How do you get a small helical protein to settle on a surface that is partly greasy and partly charged? The site here mixes aromatic and aliphatic side chains with acids, bases and hydroxyl groups, and any polar group that a binder covers gives up water and needs a partner in return. It belongs to a Vibrio protein described as a DNA-directed RNA polymerase subunit alpha C-terminal domain-containing protein.

The target sequence, which may be one domain of that protein: MKKQYLVSNHSFIQRSIKGLVIPPYAKDIPVSESLFNELKLLYPNILKYKVVEGEETQQSQEPEAEKATQKDALTLVAELELSASVNKALQTAQITEISQLTEMTSEDVIAVKGIAEAGLNEIVAALNAIGLTLKEGE

The starting design, a 64-residue minibinder: QNYRPMIRYAMREAIRYLRLYNRSTSPRDRIIYMKYVDIYDEVVVKLRDEEEREEGARRFRALQ

Backbone model:
Amino acid sequence: MKKQYLVSNHSFIQRSIKGLVIPPYAKDIPVSESLFNELKLLYPNILKYKVVEGEETQQSQEPEAEKATQKDALTLVAELELSASVNKALQTAQITEISQLTEMTSEDVIAVKGIAEAGLNEIVAALNAIGLTLKEGE
Amino acid sequence: QNYRPMIRYAMREAIRYLRLYNRSTSPRDRIIYMKYVDIYDEVVVKLRDEEEREEGARRFRALQ
Repeated sequence: MKKQYLVSNHSFIQRSIKGLVIPPYAKDIPVSESLFNELKLLYPNILKYKVVEGEETQQSQEPEAEKATQKDALTLVAELELSASVNKALQTAQITEISQLTEMTSEDVIAVKGIAEAGLNEIVAALNAIGLTLKEGE
Repeated sequence: QNYRPMIRYAMREAIRYLRLYNRSTSPRDRIIYMKYVDIYDEVVVKLRDEEEREEGARRFRALQ
């Protein structure tokens, strides 16, 4: 019986080690035993660790099948954990995808009905949490 | 307990220090900033885990 070493990221921050990228909220990423043990030393409290018996997660499609898990975490504005008022304002303006936010300047965001300076600050902070920014404007 | 304001605060602090880390060229300052990022990131994870446990307990009682 081969063991499977799985790591899940319970953090909103991406972590990288030795070429392995662990996206925000990624679940059950297979890693080598060596890397598994190294990650437990580095990130004992923000990553979760699981060992399972079997080979099902070692199917050859694991790395190519899905950037979908990362894509899902980065696609919807609702996943940014914004306040209810900011979420409502963006949804009312039909801004539901993060890619729409990253194409807006800070001036464009503040122009959205229902978003003031505090709402803009929340949006900027949430985007920066996942490595993104609003569009650079003048 | 209302965990959302505490989670939001910790996320903002982690993001603020991550921005400082990314903009700094000082090796000493980068080490310090990343330590603060890690501290607040752990707080976010801990608070979210606790919020989830309390929500689970609430749902269990509602099923009784």

All structures and outcomes here are computed, so each verdict comes from a model's prediction and not from an experiment.

The binder starts with two helices against the target. On helix 1, M11, A14 and I15 gather around the target's F12. Helix 2 adds V44 to that cluster and lays a mostly polar stripe, from D38 to D49, across the neighbouring surface. Each round mutates the parent sequence, meaning the best design so far.

Round 1 makes D41G on helix 2, and the result is far less likely to bind, by the model. In the parent sequence, this aspartate forms a hydrogen bond with the target's S11 and a salt bridge with its R15, while resting against its I13 and I46. Glycine has no side chain to do any of that, and it also tends to loosen a helix. Either loss could explain why the model can no longer place the binder with confidence. D41 stays.

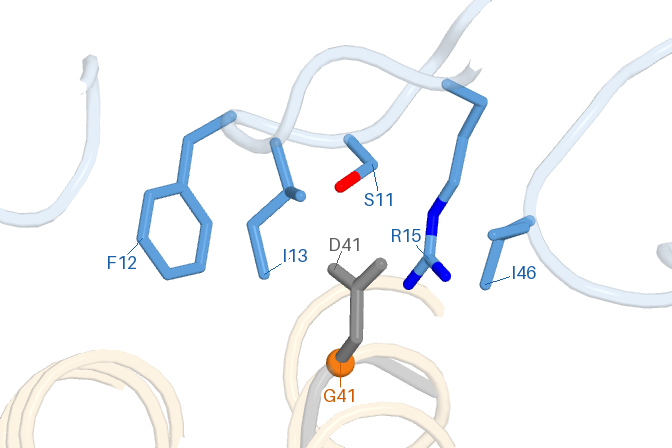
D41G laid onto the parent's pose, with the old side chain in gray, the new residue in orange and the target's S11, F12, I13, R15 and I46 in blue. These views use one predicted model apiece and draw its polar contacts as dashes; a bond that most other predictions lack is treated as absent in the text.

Round 2 tries V45N, one turn along, which is predicted to weaken binding. The valine sits against the target's H10, S11 and I46, whereas the asparagine variant has no reliable docked position. Asparagine is similar in size, but its amide wants hydrogen bonds that this spot may not supply. The mutation is dropped.

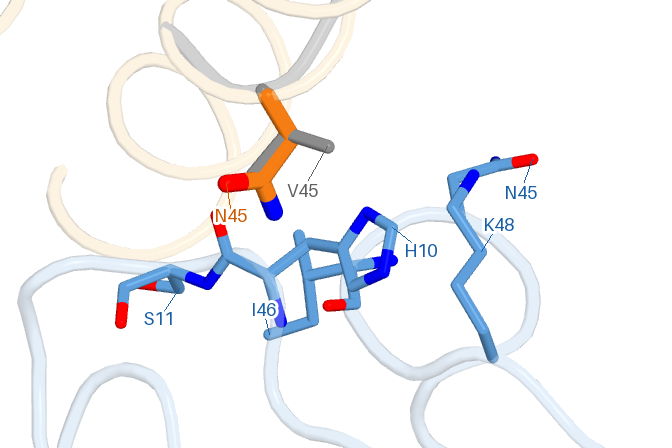
V45N laid onto the parent's pose, beside the target's H10, S11, N45, I46 and K48.

Round 3 pairs R8H with R48Q, and predicted binding stays about the same. On helix 1, R8 has no steady partner, while histidine touches the target's E79 and hydrogen-bonds to it. On helix 2, glutamine keeps the arginine's hydrogen bond to the target's Y25 but loses the packing against it. The binder also shifts, bringing its L18 against the target's A129. The gains and losses may cancel, or may all be small. Neither mutation is kept.

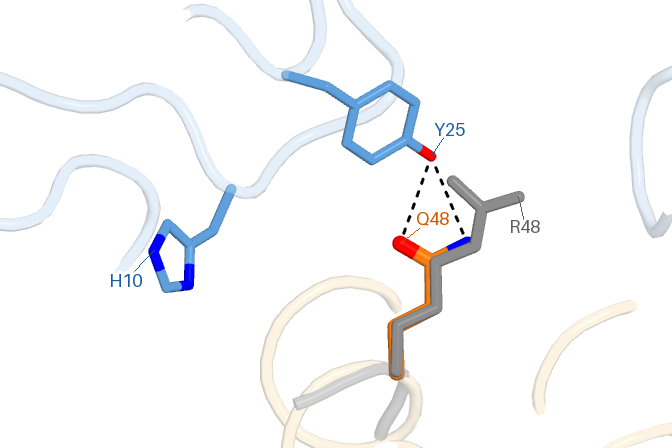
R48Q near the target's H10 and Y25, with the old binder laid onto the new pose.

In round 4, R48K leaves the design about as likely to bind as before, by the model. The binder shifts, and lysine holds the hydrogen bond to the target's Y25 without arginine's packing. That packing therefore looks dispensable. The parent sequence is unchanged.

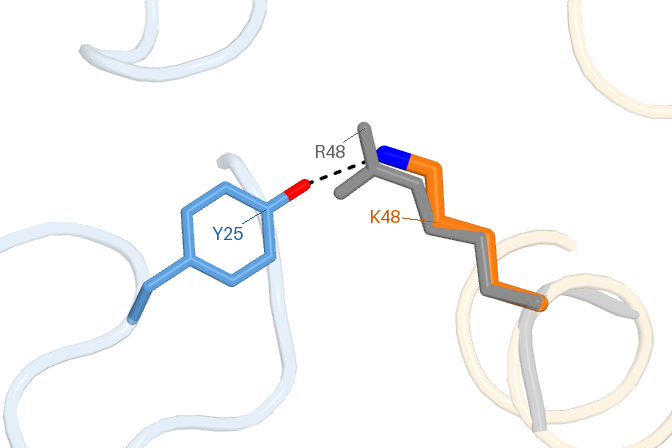
R48K and the target's Y25, with the old binder laid onto the new pose.

Round 5 brings D41E, and this variant is predicted to bind far more weakly. Glutamate keeps the negative charge and adds just one methylene, yet the model finds no convincing arrangement for the complex. Charge alone is apparently not enough. Aspartate's shorter reach probably puts the carboxylate where it can meet the target's S11 and R15 together, and it remains in place.

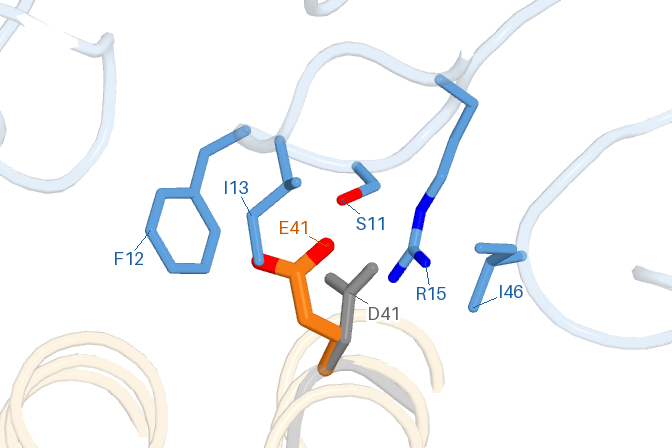
D41E laid onto the parent's pose, among the target's S11, F12, I13, R15 and I46.

Round 6 tests R19H on helix 1, with no real change in predicted binding. The arginine only grazes the target's V124, and after a shift in pose the histidine has no lasting contact. There seems to be little to lose here at this stage, and R19 is retained.

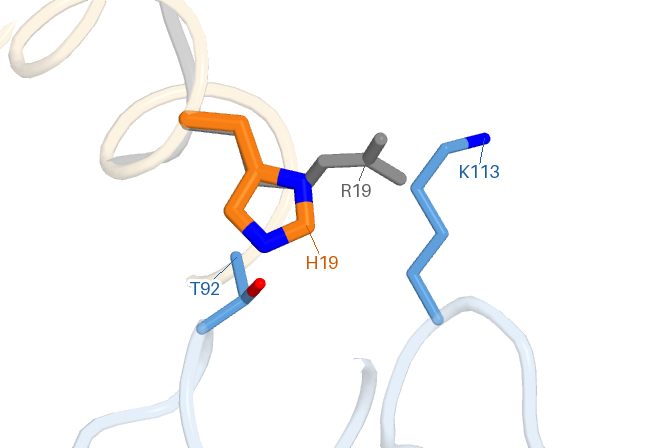
R19H with the target's T92 and K113, the old binder laid onto the new pose.

Round 7 combines R48Q and D49E, which together are predicted to strengthen binding. Glutamine again keeps the hydrogen bond to the target's Y25 and gives up the packing, while glutamate inherits aspartate's salt bridge to the target's K48. The pose shifts as well. A longer acid may reach the lysine more comfortably, and glutamate generally suits a helix better than aspartate. Still, neither mutation is tested alone here, so the credit belongs to the pair. Both enter the parent sequence.

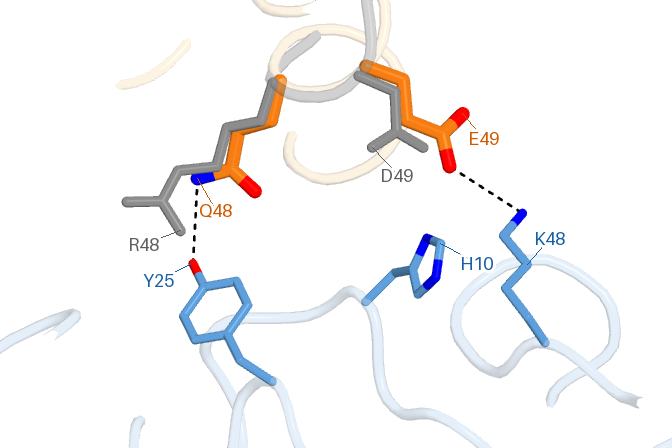
R48Q and D49E beside the target's H10, Y25 and K48, with the old binder laid onto the new pose.

With K46F, in round 8, the design is predicted to bind more tightly. The lysine just brushes the target's N45, and the phenylalanine makes no consistent contact with the target, so the contacts do not explain the gain. F46 is carried forward.

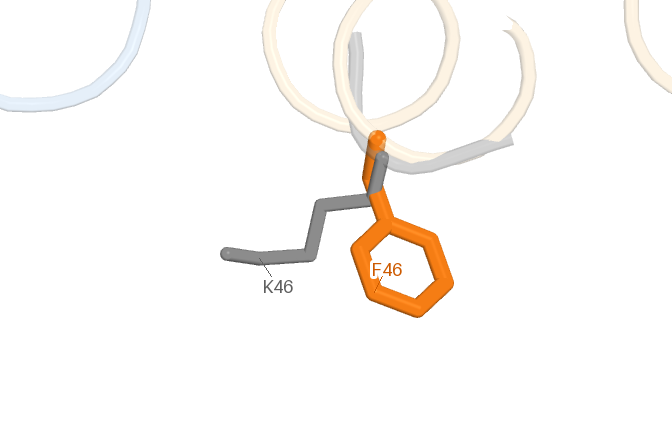
K46F with the old binder laid onto the new pose, and no target residue near enough to be drawn.

Round 9 makes D41I, which is predicted to weaken binding sharply. Isoleucine might seem a fair neighbour for the target's I13 and I46, but it cannot replace aspartate's bonds to the target's S11 and R15, and the binder's placement becomes uncertain. The position appears to need its polar interactions, so the mutation is discarded.

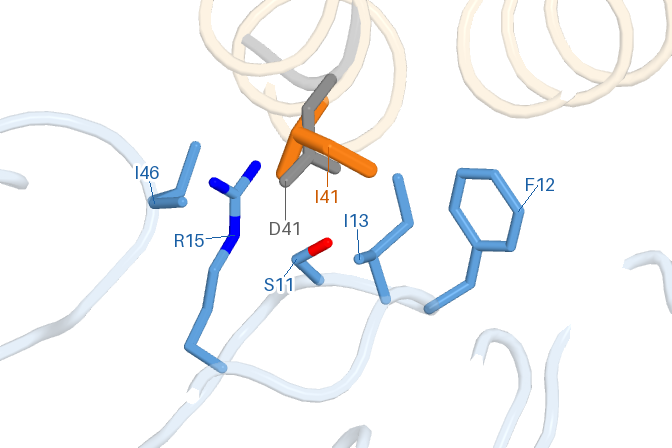
D41I laid onto the parent's pose, with the target's S11, F12, I13, R15 and I46.

Round 10 reverses a charge with E52K, and predicted binding holds level. The glutamate has no regular partner, and the lysine makes only glancing contact with the target's D72. Elsewhere, the binder's R12 comes to rest on the target's E81, with no evident benefit. Position 52 probably lies too near the rim for its charge to matter much. The parent sequence keeps E52.

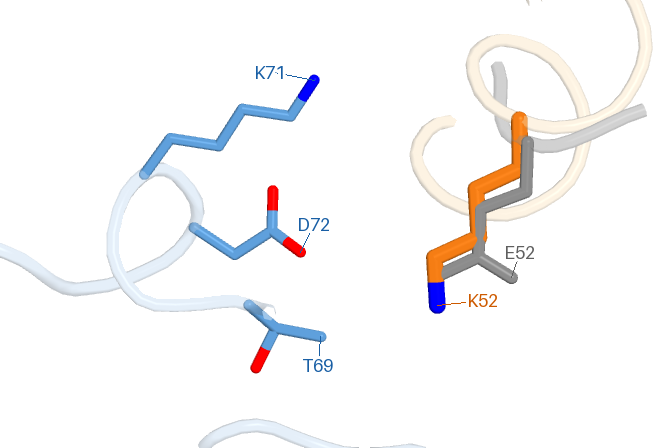
E52K near the target's T69, K71 and D72.

In round 11, V45Q makes the design much less likely to bind, by the model. Valine's fit against the target's H10, S11 and I46 gives way to a complex that the model cannot settle. Both amides tried here have now lost ground, which suggests that the spot wants a compact, nonpolar side chain. V45 stays.

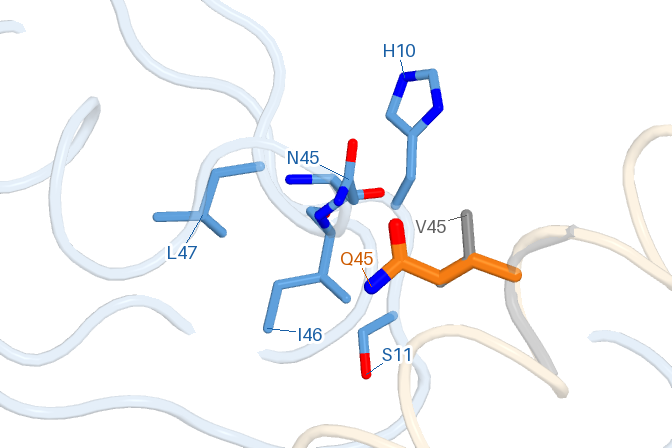
V45Q laid onto the parent's pose, beside the target's H10, S11, N45, I46 and L47.

Round 12 introduces I15M on helix 1, and the variant is predicted to bind far more tightly. In the current parent sequence, isoleucine touches the target's F12, L80 and E81. Methionine keeps those neighbours and also reaches the target's L74, A126 and I130. Isoleucine branches close to the backbone, whereas methionine is long and flexible, so it plausibly threads deeper into this hydrophobic pocket.

Nearby binder residues gain contacts too. R12 hydrogen-bonds to the backbone of the target's A78 and leans on its E81, and the binder's L18 meets the target's A129, as though the whole helix were better seated. M15 joins the parent sequence.

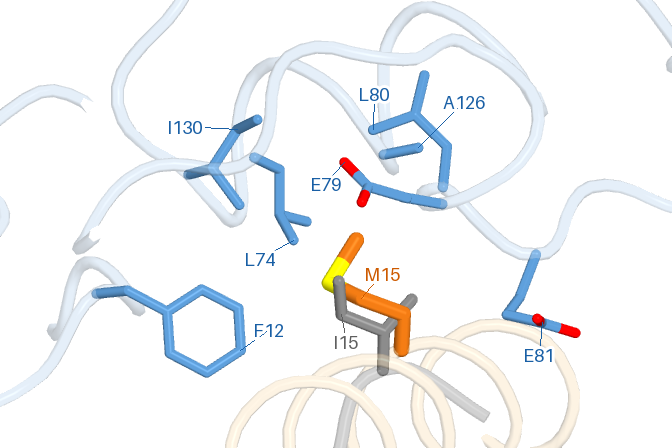
I15M among the target's F12, L74, E79, L80, E81, A126 and I130.

Round 13 changes two neighbours, D41T and E42Q, and the pair is predicted to weaken binding greatly. Beforehand, D41 has its usual bonds to the target's S11 and R15, and E42 lies against the target's N45 and I46. Afterwards there is no trustworthy pose to inspect. Losing the aspartate is the likely cause, given the earlier results at position 41, though E42Q may contribute. Neither is adopted.

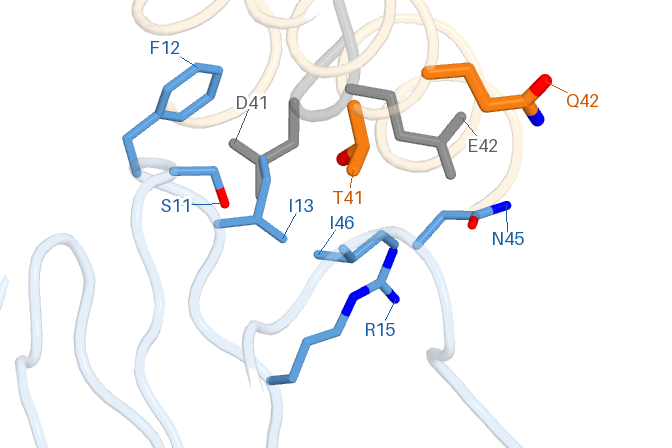
D41T and E42Q with the target's S11, F12, I13, R15, N45 and I46.

Round 14 makes R4E near the start of helix 1, giving a design predicted to bind much more weakly. The arginine forms a salt bridge with the target's D72. It also lies along the target's K71, despite their like charges, and hydrogen-bonds to that residue's backbone. Glutamate holds none of these contacts. The cause could be the lost bonds, or the arrival of an acid near the target's D72. R4 is kept.

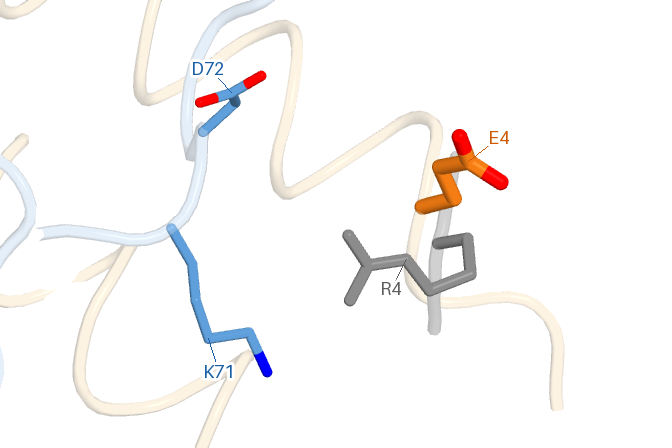
R4E beside the target's K71 and D72.

Round 15 tries R4Q at the same position, and predicted binding is about unchanged. Glutamine only skims the target's D72, so it too gives up the salt bridge and the backbone hydrogen bond. This helps to interpret round 14: since a neutral residue can shed those contacts at little cost, glutamate's penalty more likely comes from its negative charge. With no gain, the parent sequence stands.

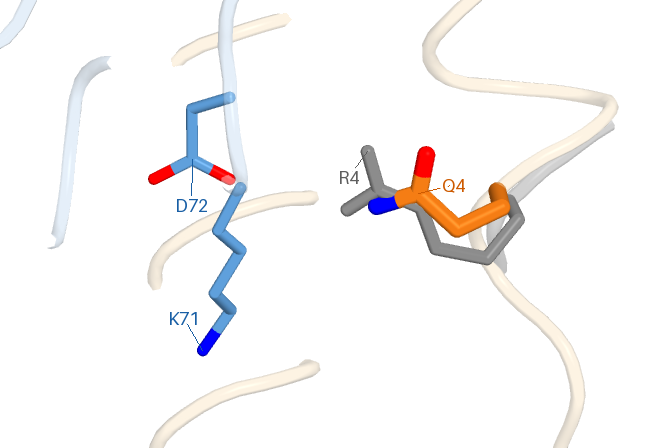
R4Q beside the target's K71 and D72.

In round 16, R12K makes little difference to predicted binding. Lysine still lies against the target's E79 and E81, but lacks arginine's salt bridge to that E81 and its hydrogen bond to the backbone of the target's A78. Those bonds seem to add little, perhaps because water competes well for them. R12 remains.

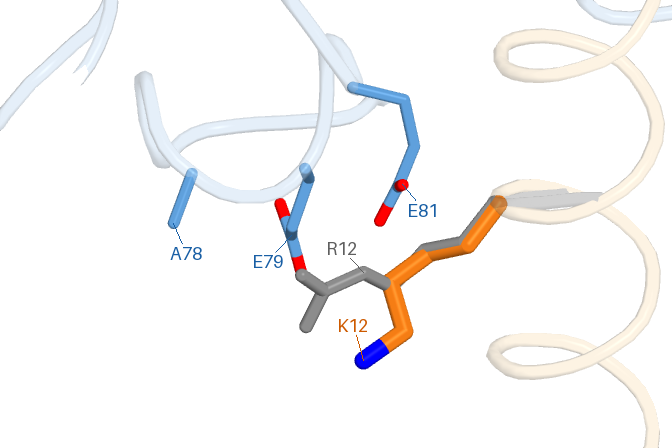
R12K with the target's A78, E79 and E81.

The best design overall is the one from round 12, which carries I15M, K46F, R48Q and D49E. It is predicted to bind far more tightly than the starting design, and the model is confident of its interface.

Its sequence: QNYRPMIRYAMREAMRYLRLYNRSTSPRDRIIYMKYVDIYDEVVVFLQEEEEREEGARRFRALQ

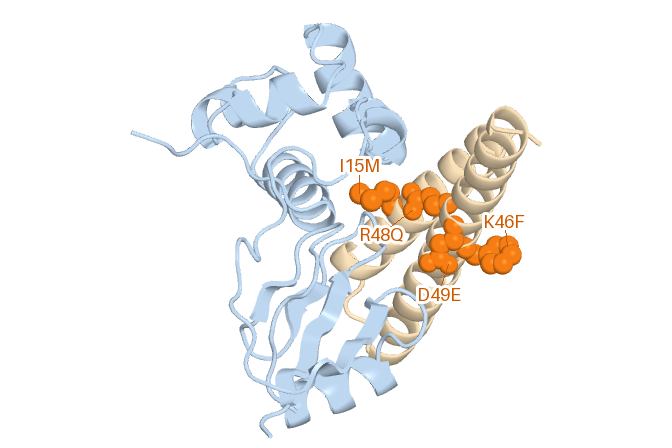
The whole final complex, with the target in pale blue, the binder in pale orange and the side chains that differ from the start as orange spheres.

So what does this target want from a binder? On helix 2, the predictions favor aspartate at position 41, bridging the target's S11 and R15, and a compact hydrophobic residue such as valine at 45, against the target's H10, S11 and I46. On helix 1, they favor a long, flexible, nonpolar side chain at 15, with methionine reaching into the pocket lined by the target's F12, L74, L80, A126 and I130. The binder's M11 and V44 complete the cluster around that phenylalanine, though neither is varied here.

Around this core, the predictions favor the binder's Q48 and E49 as a pair, facing the target's Y25 and K48, and phenylalanine at binder position 46 for reasons the contacts do not show. Binder positions 8, 12, 19 and 52 tolerate the mutations tried, and position 4 accepts arginine or glutamine. The things to avoid, by the model, are an acid at position 4 near the target's D72, a polar amide at 45, and replacing the aspartate at 41, even with glutamate.